A tyrosine sits among the small nonpolar residues of a helix, with arginines on either side along the chain. It marks the site considered here, on the ATP-cone domain of the transcriptional repressor NrdR from Pelotomaculum thermopropionicum.

Target sequence: LIVVKKDGRREAFHRQKLLQGLIKACQKRPVSTEKLEAIVDGIERELRQTMEPEIKSQYIGELVMERLRKLDEVAYVRFASVYREFRDAES

Starting minibinder, with 65 residues and two helices: MTPAQKKEKARLKRILDRLFAQVEEIFEQLAKRPGDDSPKTRQLRRRLSRAVDAFAYHNKKHAAL

All structures and binding effects here come from computation, with nothing measured. Each round mutates the baseline, the best binder so far, and only improvements carry forward.

## Round 1: position 48

Leu48, on the binder's second helix, grazes target Glu73. What does p.Leu48His do?

Prediction: The mutation is harmful, so the baseline stays. His48 only brushes target Glu73 and Val74, and its polar ring may be a poorer neighbour for valine.

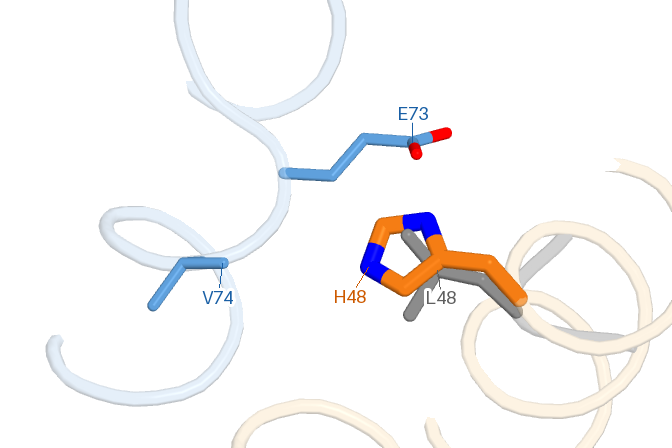
Mutation p.Leu48His, with the old side chain gray, the new one orange, and target Glu73 and Val74 blue. Dashes in these pictures mark polar contacts in a single prediction; the discussion ignores those that don't recur across predictions.

## Round 2: position 52

One turn along, binder Val52 rests against target Glu73, Tyr76 and Val77. Can the similarly sized side chain of p.Val52Asn serve?

Prediction: It is severely harmful and is dropped. The binder can no longer be placed reliably. Burying an amide here probably costs hydrogen bonds to water without replacing them.

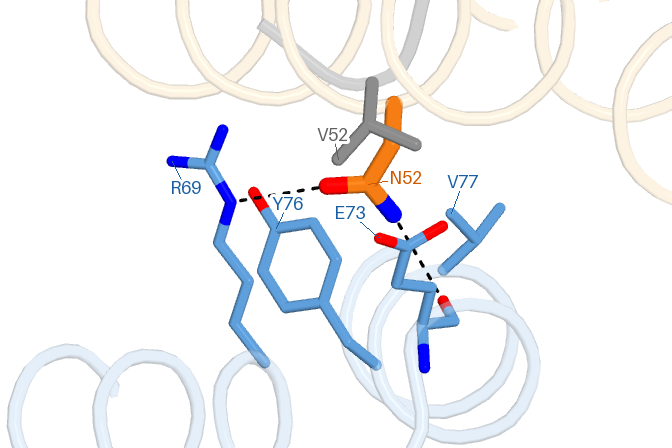
Mutation p.Val52Asn with target Arg69, Glu73, Tyr76 and Val77.

## Round 3: positions 49 and 55

On the same binder helix, Ser49 skims target Glu73, while Phe55 nestles against target Tyr76, Val77 and Ala80. How do p.Ser49Asn and p.Phe55His fare together?

Prediction: The pair is very harmful and is discarded. No dependable bound arrangement emerges. A smaller, polar ring may suit that hydrophobic patch poorly, though this round cannot separate the two mutations.

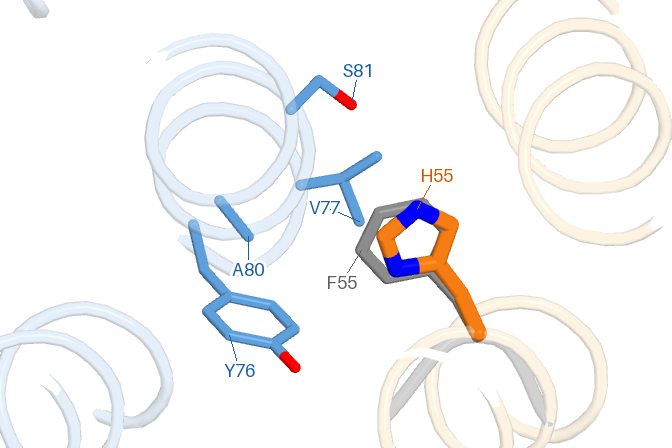
Mutation p.Phe55His, overlaid on the baseline pose, with target Tyr76, Val77, Ala80 and Ser81.

## Round 4: position 13

Lys13, on the binder's first helix, makes no lasting contact with the target. Does p.Lys13Asn matter?

Prediction: This mutation is helpful and joins the baseline. Asn13 hydrogen-bonds to target Arg84 and Asp88. An amide both accepts and donates hydrogen bonds, which likely suits these oppositely charged partners.

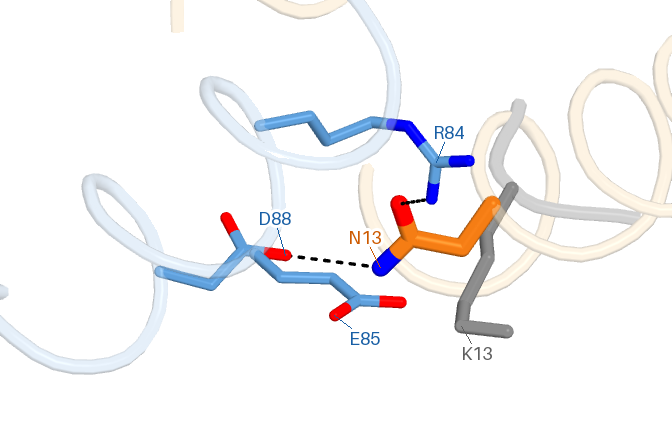
Mutation p.Lys13Asn with target Arg84, Glu85 and Asp88.

## Round 5: positions 20 and 63

The binder's first-helix Phe20 lies against target Val77, Arg78 and Ser81, while its second-helix Ala63 has no steady partner. What follows from combining p.Phe20Ala and p.Ala63Ile?

Prediction: Together they are helpful, and both carry forward. Ala20 scarcely reaches target Val77 and Ser81, but Ile63 packs against target Met65 and forms a backbone hydrogen bond with target Arg87. The gain could reflect the new packing, relief of crowding at position 20, or both.

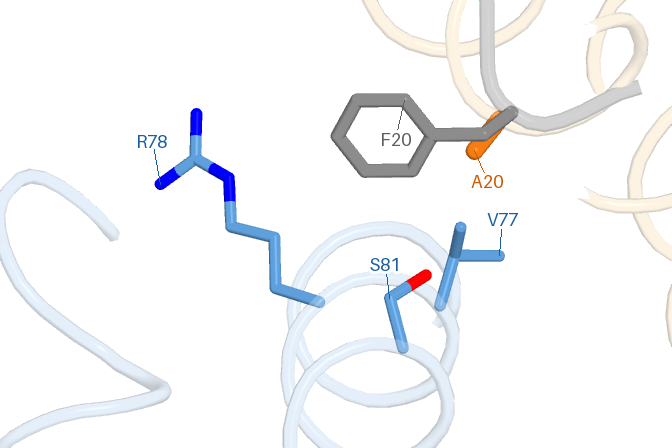
Mutation p.Phe20Ala with target Val77, Arg78 and Ser81.

## Round 6: position 13

Binder Asn13 hydrogen-bonds to target Arg84 and Asp88. What happens when p.Asn13Asp adds a negative charge?

Prediction: The swap is harmless but no better, so Asn13 stays. Asp13 forms a salt bridge with target Arg84, perhaps offset by repulsion from target Asp88. Elsewhere, binder Ile63 picks up contact with target Gln58.

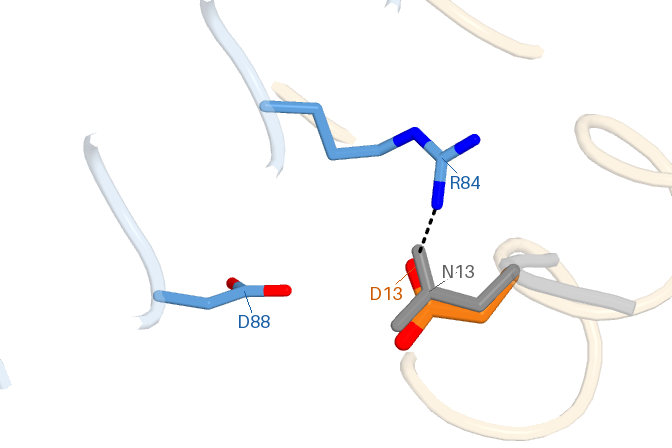
Mutation p.Asn13Asp with target Arg84 and Asp88.

## Round 7: position 20

Binder Ala20 lightly touches target Val77 and Ser81. What does the hydroxyl of p.Ala20Ser bring?

Prediction: It is harmless, leaving the baseline unchanged. Ser20 keeps the same faint contacts, probably too distant for its polarity to count. Binder Ile63 again meets target Gln58.

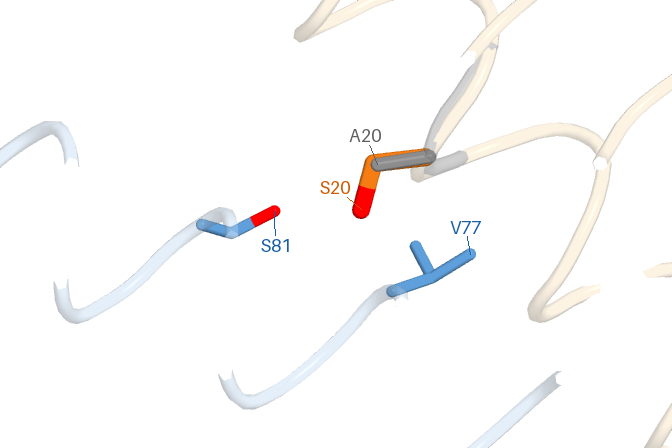
Mutation p.Ala20Ser with target Val77 and Ser81.

## Round 8: position 27

Phe27, on the binder's first helix, leans on target Val74 and the target's loop residue Arg29. How does the design respond to p.Phe27Ala?

Prediction: Removing the ring is helpful, and Ala27 enters the baseline. It still contacts target Val74, while binder Glu24 now packs against target Arg78, its salt-bridge partner. The smaller side chain may let the helix settle more closely.

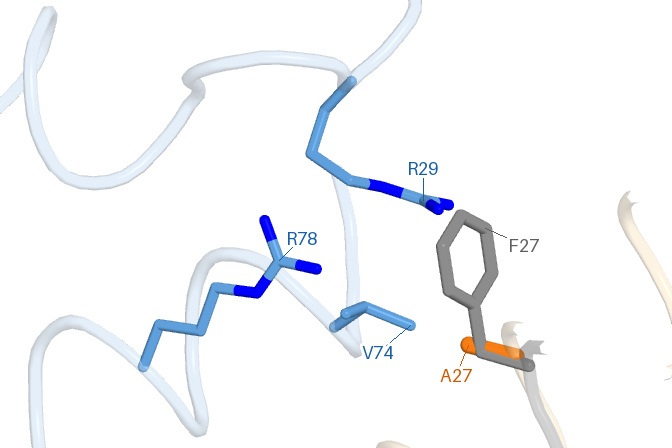
Mutation p.Phe27Ala with target Arg29, Val74 and Arg78.

## Round 9: position 50

Arg50, on the binder's second helix, has no persistent target contact. Does removing its charge with p.Arg50Gln have an effect?

Prediction: The change is neutral and is not kept. Gln50 also finds no partner, suggesting that this position lies outside the interface.

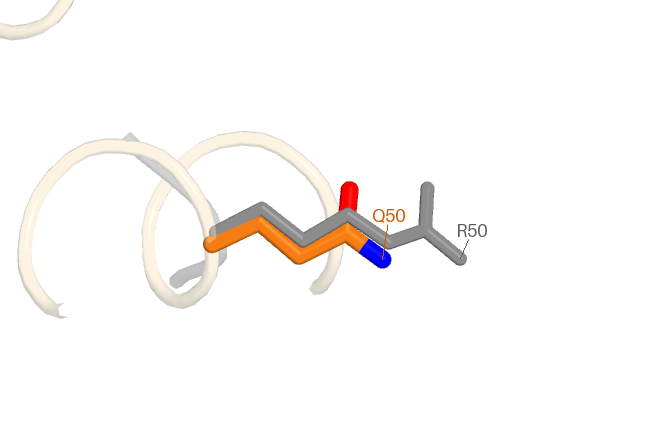
Mutation p.Arg50Gln, with no target residue near enough to draw.

## Round 10: positions 49 and 59

On the binder's second helix, Ser49 grazes target Glu73, and Asn59 brushes target Met65, Tyr76 and Ala80. What comes of p.Ser49Lys with p.Asn59Trp?

Prediction: The combination is harmful, and the baseline stands. Lys49 hardly engages target Glu73, whereas Trp59 presses against target Met65, Ala80, Tyr83 and Arg84. Those added contacts do not explain the loss. Crowding is possible, but either mutation could be responsible.

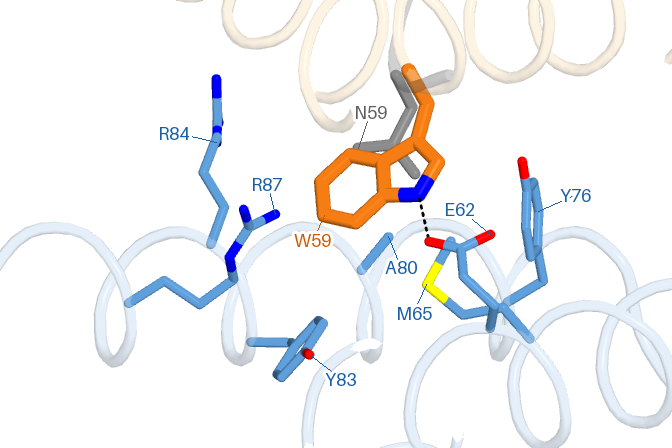
Mutation p.Asn59Trp with target residues including Met65, Ala80, Tyr83 and Arg84.

## Round 11: position 49

Binder Ser49 is just within reach of target Glu73. What does p.Ser49Lys do alone?

Prediction: By itself it is harmless, though not adopted. Lys49 makes only glancing contact with target Glu73. This points to the tryptophan as the likely source of the previous round's loss.

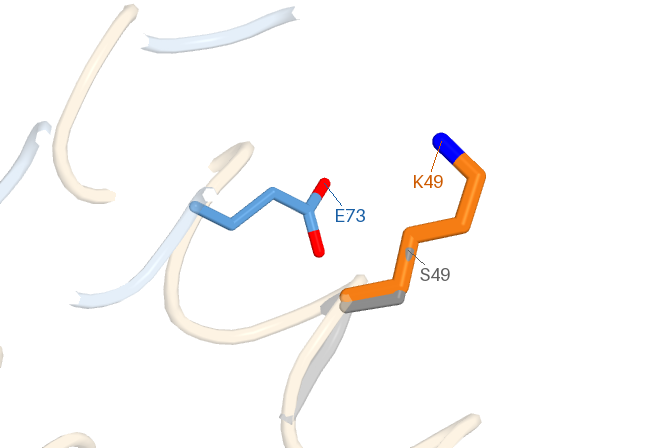
Mutation p.Ser49Lys with target Glu73.

## Round 12: position 59

Binder Asn59 sits loosely beside target Met65, Tyr76 and Ala80. How does the nonpolar p.Asn59Leu compare?

Prediction: Leucine is harmless without being an improvement, so Asn59 remains. Leu59 packs against target Met65, and binder Ile63 gains contact with target Tyr83. There seems to be room for a medium side chain, but little reward for it.

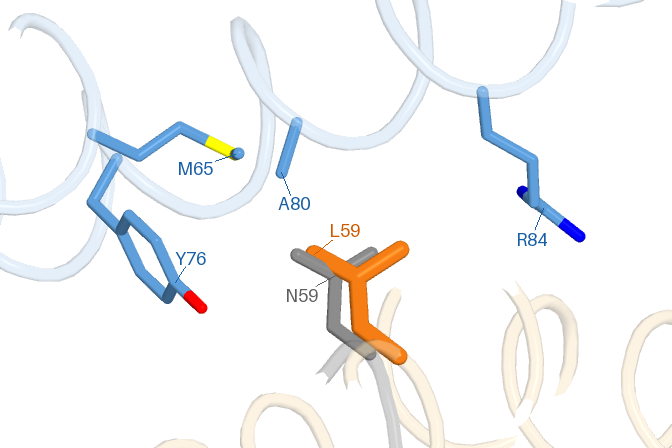
Mutation p.Asn59Leu with target Met65, Tyr76, Ala80 and Arg84.

## Round 13: position 20

Binder Ala20 makes slight contact with target Val77 and Ser81. What if p.Ala20Leu adds bulk?

Prediction: The extra bulk makes no appreciable difference, and Ala20 stays. Leu20 does rest on target Val77. With alanine, serine and leucine all comparable, this position apparently contributes little.

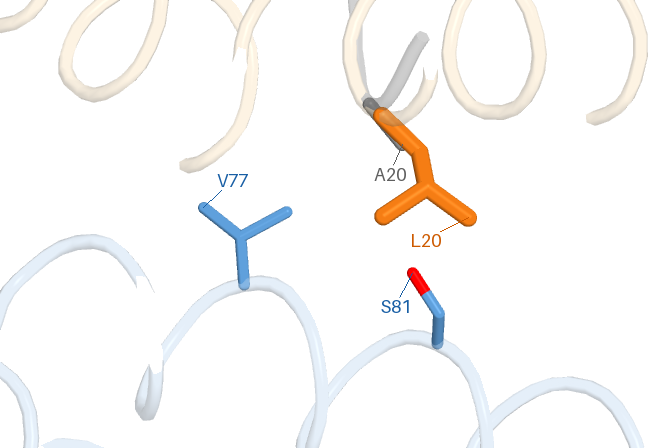
Mutation p.Ala20Leu with target Val77 and Ser81.

## Round 14: position 55

Binder Phe55 covers target Tyr76, Val77 and Ala80. Can the long side chain of p.Phe55Arg take its place?

Prediction: Arginine is highly harmful and is rejected. The binder's placement becomes too uncertain to read contacts. The likely cause is a charge forced onto a hydrophobic patch, consistent with the loss when histidine occupies this position in round 3.

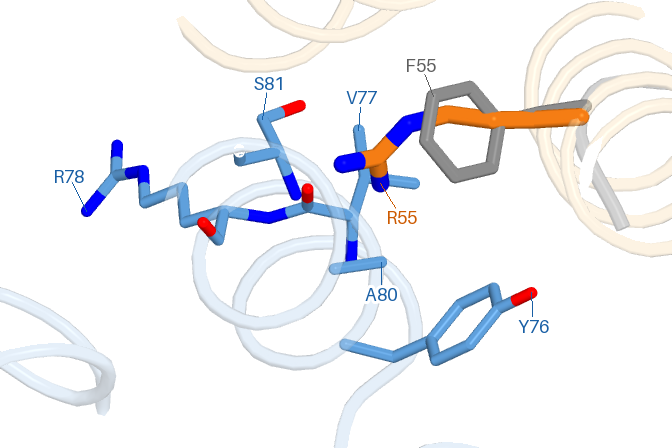
Mutation p.Phe55Arg, overlaid on the baseline pose, with target residues including Tyr76, Val77 and Ala80.

## Round 15: position 62

His62, late in the binder's second helix, lies against target Arg84 and hydrogen-bonds to target Arg87. What does p.His62Glu change?

Prediction: Overall it is harmless, with no gain to carry forward. Glu62 keeps the packing and forms a salt bridge with target Arg87, but approaches the like-charged target Asp88. Binder Lys9 also nears target Arg87, and the hydrogen bonds from binder Asn13 to target Asp88 and binder Ile63 to target Arg87 disappear. These effects plausibly cancel.

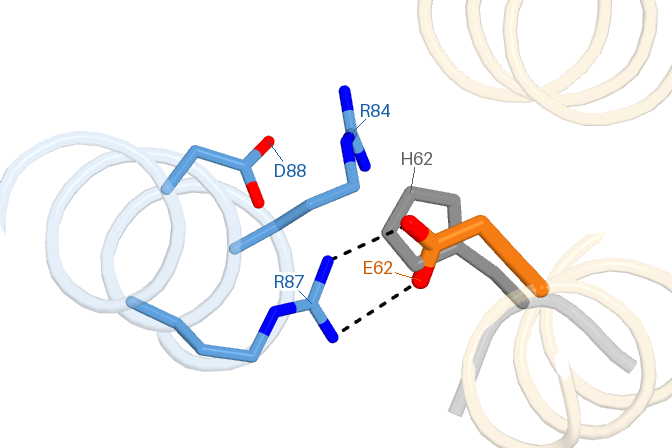
Mutation p.His62Glu with target Arg84, Arg87 and Asp88.

## Round 16: position 24

Glu24, on the binder's first helix, meets target Arg78 through packing and a salt bridge. How does p.Glu24Phe fare?

Prediction: The exchange is harmless, and Glu24 is retained. Phe24 spreads across target Val74, Val77 and Arg78, so broader packing may compensate for the lost salt bridge.

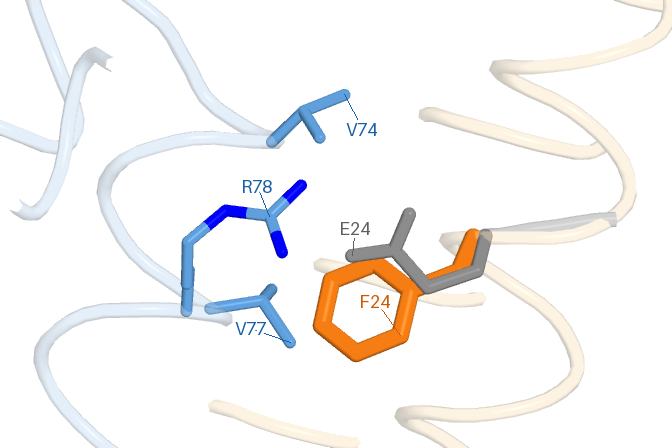
Mutation p.Glu24Phe with target Val74, Val77 and Arg78.

## What the target favors

The best design comes from round 8 and carries p.Lys13Asn, p.Phe20Ala, p.Phe27Ala and p.Ala63Ile. Its predicted binding is far better than the start's, and its interface is modelled with confidence.

Final sequence: MTPAQKKEKARLNRILDRLAAQVEEIAEQLAKRPGDDSPKTRQLRRRLSRAVDAFAYHNKKHIAL

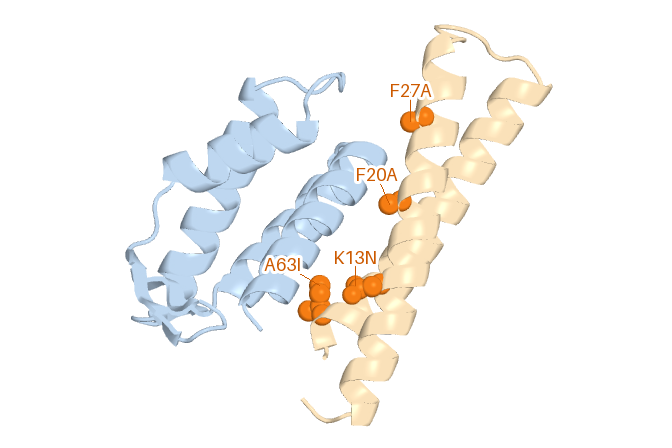
The final complex, with the target pale blue, the binder pale orange, and side chains that differ from the start as orange spheres.

The predictions favor a hydrophobic centre, with binder Val52 and Phe55 against target Tyr76 and Val77, and binder Leu48 beside target Val74. Around it, they favor a small side chain at binder position 27 and a short polar one at 13, facing target Arg84 and Asp88. Binder Ala20 and Ile63 are favored as a pair, with the isoleucine reaching target Met65.

Modelled salt bridges surround this centre, joining binder Lys9, Asp17, Glu24 and Asp53 to target Asp88, Arg84, Arg78 and Arg69, respectively. Of these binder residues only Glu24 is varied, and phenylalanine serves about as well. New acids near target Asp88 bring no predicted gain.

The predictions argue against histidine at binder position 48, probably against tryptophan at 59, and most strongly against polar or charged replacements at 52 and 55.